# Substitutions in a nanobody against the Lin1761 protein

Target, Lin1761 protein: MKNNNLSDARKEKGLTQQELAEKLQVRKSTVSNWETGYSSPGISTAIQTAIILDKDVSFLFGNKVQETHTRVRD

Starting nanobody (VHH): QLQLVESGGGLVQAGGSLRLSCTASGSVYNMGWFRQGPGKEREFVAYIFKLTGITYYADSVKGRFTISRDNAKNTLYLQMNSLKSEDTAVYYCAAGLDRYGNDLVWGKGTRVTVSS

Structure prediction before any mutation:
């Protein structure tokens, strides 16, 4: 499912996917994948994106959180 | 295994204040608070970056809640002022195992009830 809130917010700031990726220190393809709905950022990266775009993180990425209570390394 | 233990929840009147604590048993990166109200999905509340100390808040709590951490005590705090009935929820401490926050470790939660 496409993330139009993210793509619209990015365009509103006048940023290309490449420029946003550079600010976040991720690959352009990572930003593209967020916008097409293929993947989602981790919470720290999502918050950094929200700060850059001056938007609520929930507006950009929703309120869902990953349930990972058993993901402690061996 | 890494554990996060929250405390400080309770019953409080609207307009009141409450301070939540969360102690991590091991090394963690960025930390935050989430909450789940009755019949609602879990939602983001506040986050603090370990290295920069930058804080970030959900719009619904800006100006009323303050997140902070004491790295020496490995403890995260949430000061909640001007509480409203809609703040009633189970509050969860969360911590990232890396700087990106792709996977979070969660506490068991502490319940906050705000009475009208």

Residues are numbered sequentially along each chain, not by an antibody scheme. All structures are computed, and every change in binding is a model's estimate rather than a measurement.

The site centres on a target helix that presents Ile43, Ile47, Ala50 and Ile51, a hydrophobic surface extended by Val57 and edged by polar Ser44. The binder covers it with Phe34, Phe44, Tyr47, Phe49, Tyr56 and Leu104. Its CDR3 loop hydrogen-bonds along target Gly42 to Thr45, and its Asp103 forms a salt bridge with target Arg71. Each mutant is built on and compared with the parent sequence, the best design up to that point.

## 1. N30G/Y47L

Judged against the parent sequence, the N30G/Y47L mutant's predicted hold on the target is far looser. In the parent, binder Asn30 and Tyr47 both hydrogen-bond to target Ser44, and the tyrosine rests against target Ile43, Ser44 and Ile47. The mutant cannot be placed reliably. Neither glycine nor leucine offers a side-chain hydrogen bond, which may explain the loss, though either substitution could be responsible.

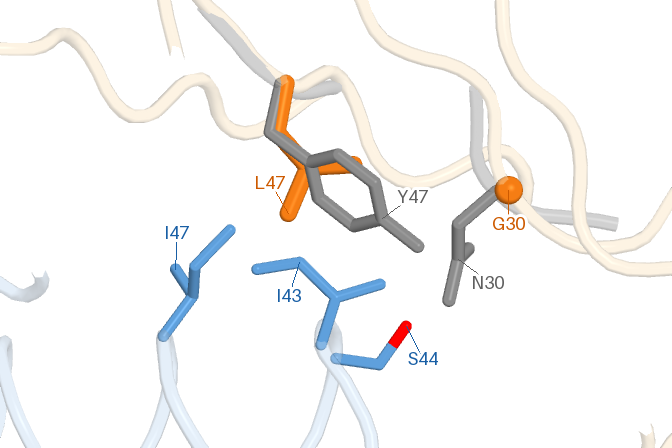
N30G/Y47L laid onto the parent's pose, with old side chains gray, new ones orange, and target Ile43, Ser44 and Ile47 blue. Only one of the repeated predictions is pictured each time, with dashes for its possible hydrogen bonds; the text counts only contacts that most of the models share.

## 2. R99H/L104V

It would seem that R99H/L104V leaves predicted affinity higher. Binder Arg99 hydrogen-bonds through its backbone to target Ser44, whereas His99 only grazes that residue. At binder position 104, the shorter valine keeps leucine's contact with target Ile43. These contacts do not explain the gain, and this mutant alone cannot assign it. Both substitutions are carried forward.

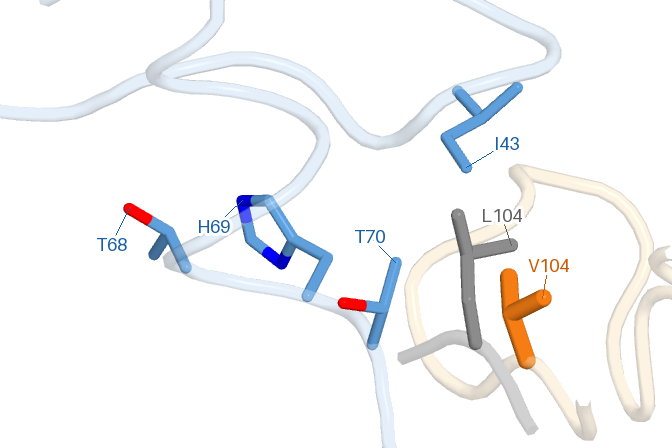
L104V beside target Ile43, Thr68, His69 and Thr70.

## 3. Y56E/G101I

In this model, Y56E/G101I appears to leave the nanobody much worse at binding, with no dependable pose. Binder Tyr56 normally spans target Ile47, Ala50, Ile51 and Val57 and hydrogen-bonds to the target backbone at Lys55 and Val57. Binder Gly101 pairs backbone to backbone with target Ile43. Glutamate would bring charge to a hydrophobic patch, and isoleucine could crowd the backbone pairing; either may contribute.

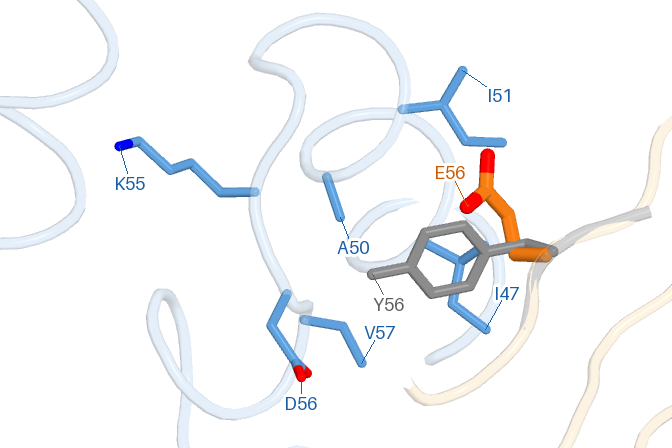
Y56E superposed on the parent's pose, near target Ile47, Ala50, Ile51 and Val57.

## 4. N30D

The N30D mutant's modelled grip is firmer than that of the parent sequence. Binder Asp30 hydrogen-bonds to target Ser44, just as Asn30 does. A plausible reason for the gain is that a charged carboxylate accepts a hydrogen bond more strongly than an amide of the same size. N30D joins the parent sequence.

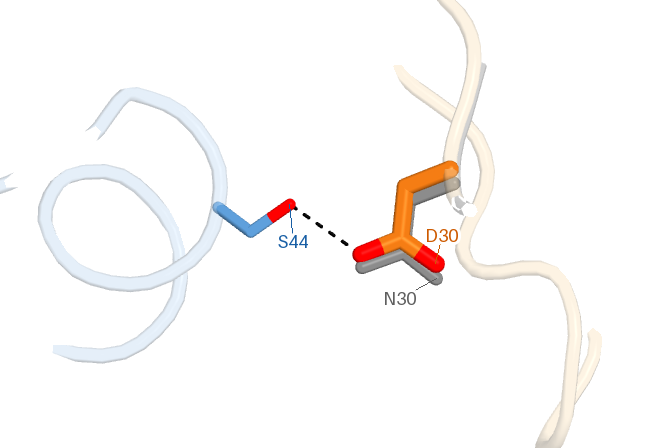
N30D next to target Ser44.

## 5. F49N

F49N seems to leave computed affinity far lower. The ring of binder Phe49 lies across target Ser44, Ile47 and Gln48, and with asparagine there the model finds no convincing complex. A small polar amide probably cannot cover the helix as the ring does.

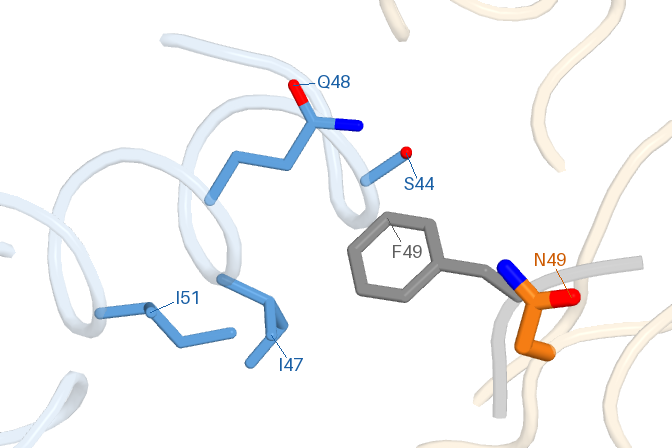
F49N with target Ser44, Ile47, Gln48 and Ile51.

## 6. G101M/D103Q

In this model, G101M/D103Q makes for a much poorer binder. Binder Met101 touches target Ile43 and Ser44 but lacks glycine's backbone bond to Ile43. Binder Gln103 gives up the salt bridge to target Arg71 and merely brushes target Thr68. Target Ser44 also loses its hydrogen bonds with binder Asp30 and Tyr47 and its contact with Phe49, while binder Asp59 gains contact with target Asp56. New packing apparently cannot replace this polar network, though the two substitutions are not separated.

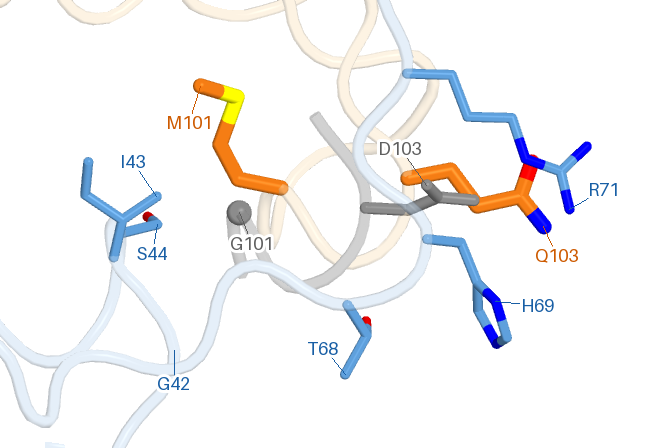
G101M/D103Q among target Ile43, Ser44, Thr68 and Arg71.

## 7. V104I

Judged against the parent sequence, the V104I mutant's expected hold is neither firmer nor looser. Both side chains meet target Ile43, so the extra carbon seems to add little. Binder Gln1 picks up packing and a hydrogen bond at target Asp74, without evident benefit. The binder keeps Val104.

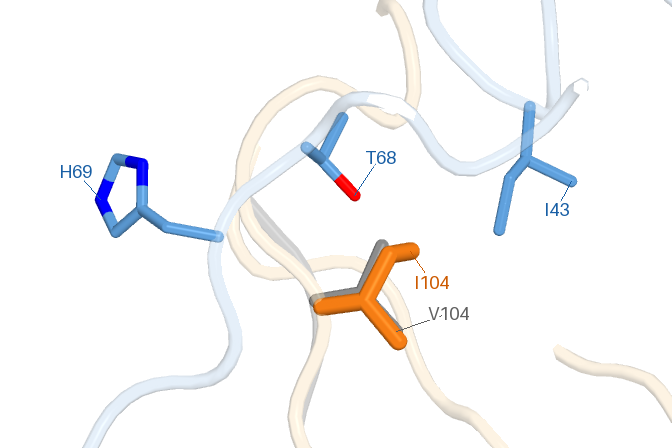
V104I beside target Ile43, Thr68 and His69.

## 8. F49V

It would seem that F49V leaves predicted affinity much lower. Where binder Phe49 covers target Ser44, Ile47 and Gln48, valine yields no trustworthy placement. Since valine and asparagine both fare badly, hydrophobicity alone looks insufficient, and the ring's reach and flat face probably matter.

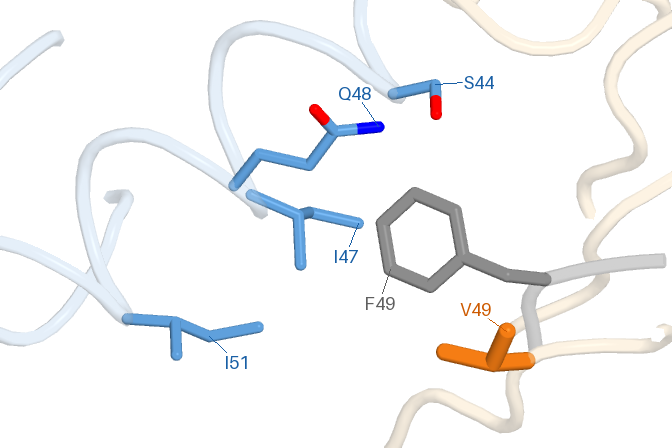
F49V with target Ser44, Ile47, Gln48 and Ile51.

## 9. V104L

In this model, V104L appears to leave the nanobody worse at binding. Valine and leucine both contact target Ile43, so the difference may lie in shape: valine and the tolerated isoleucine branch at the β-carbon, and leucine one carbon farther out. This reversion isolates binder position 104 and suggests that L104V contributes to the gain in mutant 2.

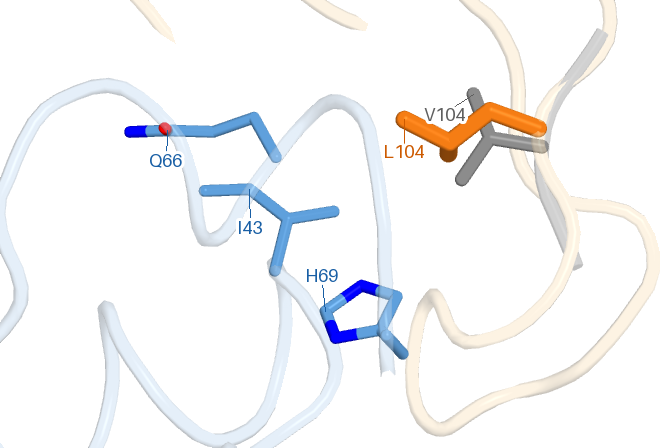
V104L near target Ile43, Gln66 and His69.

## 10. Y47W

The Y47W mutant's computed hold is about as firm as the parent's. Binder Trp47 retains tyrosine's contacts with target Ile43 and Ile47 and a hydrogen bond to Ser44, though it no longer packs against that serine. Binder Val104 loses touch with target Ile43, while binder Asp59 meets target Asp56. Another aromatic hydrogen-bond donor seems acceptable here, but the binder retains Tyr47.

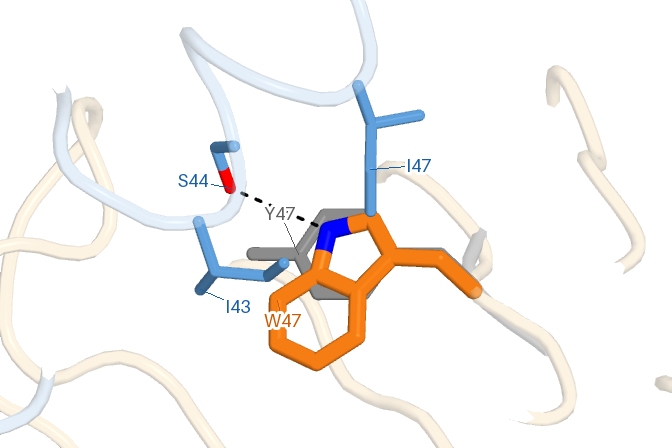
Y47W against target Ile43, Ser44 and Ile47.

## 11. Y47F/Y56H

Y47F/Y56H seems to lower the modelled affinity. Binder Phe47 preserves tyrosine's packing but has no hydroxyl to bond with target Ser44. Binder His56 still reaches target Ile47 and Ile51, yet loses Ala50, Val57 and both hydrogen bonds to the target backbone. Rings alone appear insufficient at one or both positions.

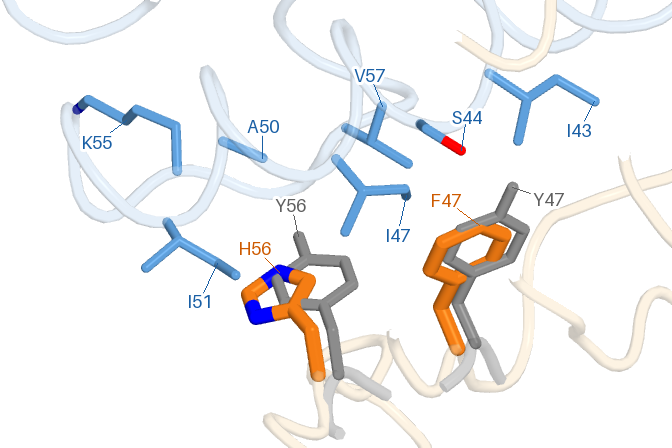
Y47F/Y56H with target Ser44, Ile47, Ala50, Ile51, Lys55 and Val57.

## 12. N102D

In this model, N102D leaves the nanobody no better or worse at binding. Binder Asp102 keeps asparagine's hydrogen bond to the backbone of target Gly42, but its own backbone no longer bonds to target His69. That second bond looks dispensable. The parent sequence is unchanged.

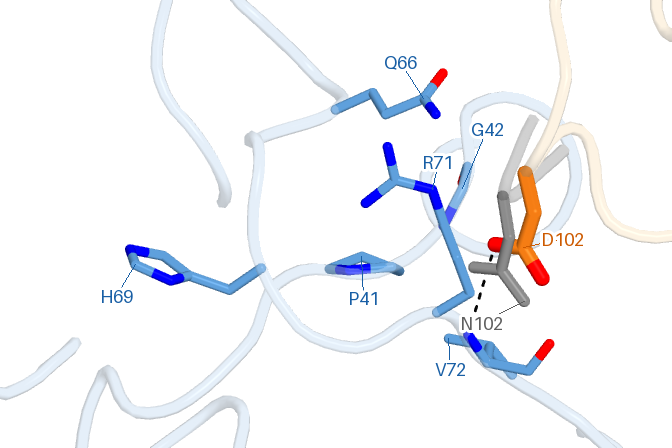
N102D near target Gly42, His69 and Arg71.

## 13. Y100L

Against the parent sequence, the Y100L mutant's predicted grip is much the same. Binder Tyr100 pairs backbone to backbone with target Ser44 and Thr45, and Leu100 keeps only the Ser44 bond. Binder Asp59 gains contact with target Asp56. The swap is probably tolerated because position 100 works through its main chain in this parent. It is not carried forward.

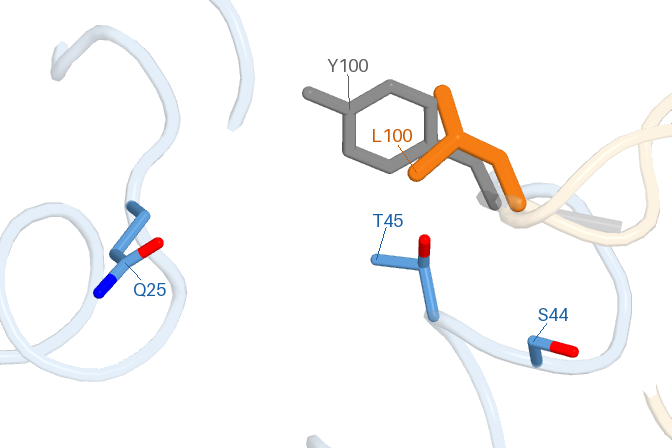
Y100L beside target Gln25, Ser44 and Thr45.

## 14. Y29L

It would seem that Y29L leaves computed affinity higher. Neither tyrosine nor leucine at binder position 29 touches the target consistently. Elsewhere, binder Tyr100 now hydrogen-bonds to the backbone of target Gln25 and leans on target Val26, and binder Asp59 contacts target Asp56. The effect is presumably indirect, perhaps because a smaller residue lets CDR3 settle differently. Y29L enters the parent sequence.

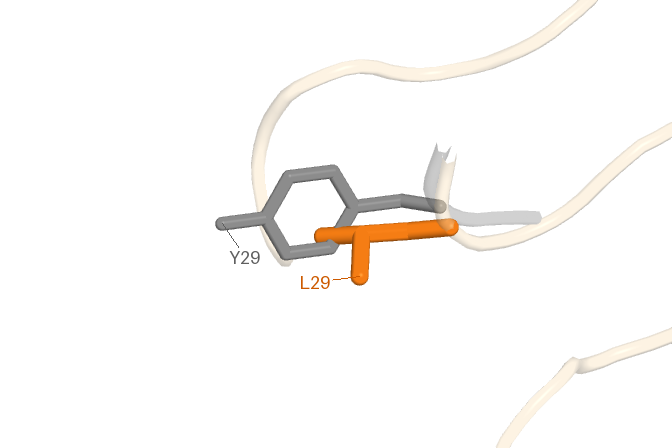
Y29L, with no target residue near enough to draw.

## 15. D30N/Y100N

In this model, D30N/Y100N appears to weaken binding sharply, and no reliable pose emerges. D30N undoes the favorable substitution facing target Ser44. Y100N removes the side chain that now reaches target Gln25 and Val26, and might unsettle the backbone bonds to target Ser44 and Thr45. Leucine is tolerated at binder position 100 in an earlier parent, so this pair does not establish a need for tyrosine.

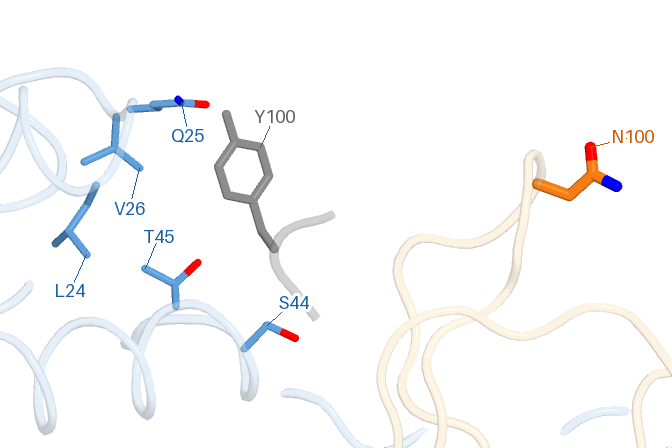
Y100N overlaid on the parent's pose, near target Gln25, Val26, Ser44 and Thr45.

## 16. F49S/V105Y

Judged against the parent sequence, the F49S/V105Y mutant's expected hold is far looser. In the parent, binder Phe49 covers target Ser44, Ile47 and Gln48, and binder Val105 rests against target Arg73. The mutant's placement is uncertain. Mutants 5 and 8 suggest that losing the ring could suffice, leaving the effect of V105Y unknown.

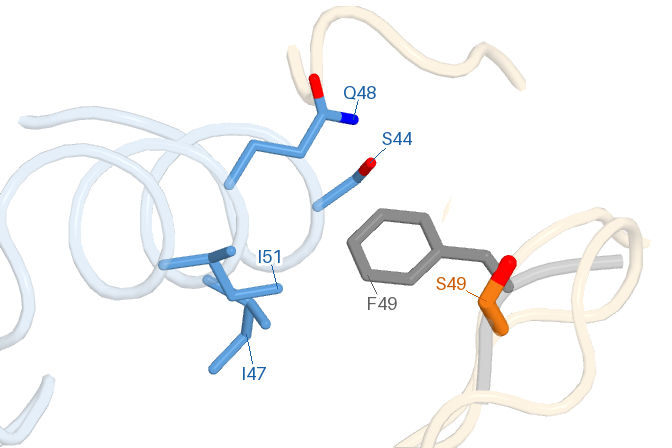
F49S with target Ser44, Ile47, Gln48 and Ile51.

## The resulting design and what the target wants

The best design carries Y29L/N30D/R99H/L104V. It is predicted to bind far better than the start, with a confidently modelled interface.

Final sequence: QLQLVESGGGLVQAGGSLRLSCTASGSVLDMGWFRQGPGKEREFVAYIFKLTGITYYADSVKGRFTISRDNAKNTLYLQMNSLKSEDTAVYYCAAGLDHYGNDVVWGKGTRVTVSS

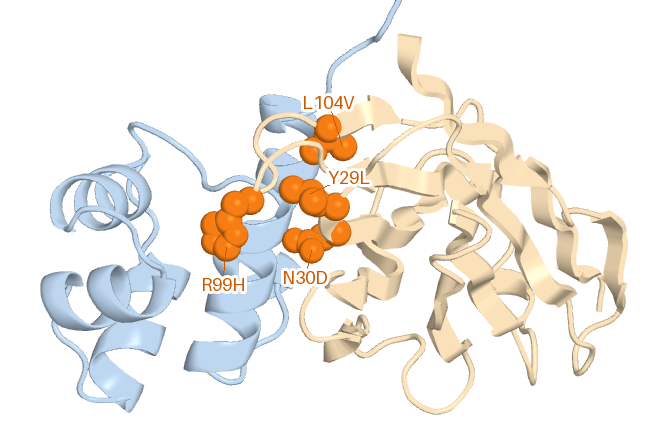
The whole final complex, with the target pale blue, the binder pale orange and side chains that differ from the start as orange spheres.

The predictions favor aromatic cover for the target helix from Ile43 to Ile51: phenylalanine at binder position 49, tyrosine or tryptophan at 47, and probably tyrosine at 56. Target Ser44 is the polar hub, and aspartate suits it better than asparagine at binder position 30.

In CDR3, they favor β-branched valine or isoleucine at 104, beside target Ile43. They also support keeping binder Tyr100 and Gly101 for backbone pairing and Asp103 opposite target Arg71, although the losses at these positions come only from double mutants. Binder position 102 accepts asparagine or aspartate, the separate value of His99 is untested, and Leu29 seems to help indirectly.

The modelled results argue against small side chains at binder position 49 and leucine at 104. Less certainly, they discourage charge at 56, bulk at 101, and substitutions that strip hydrogen bonds from target Ser44.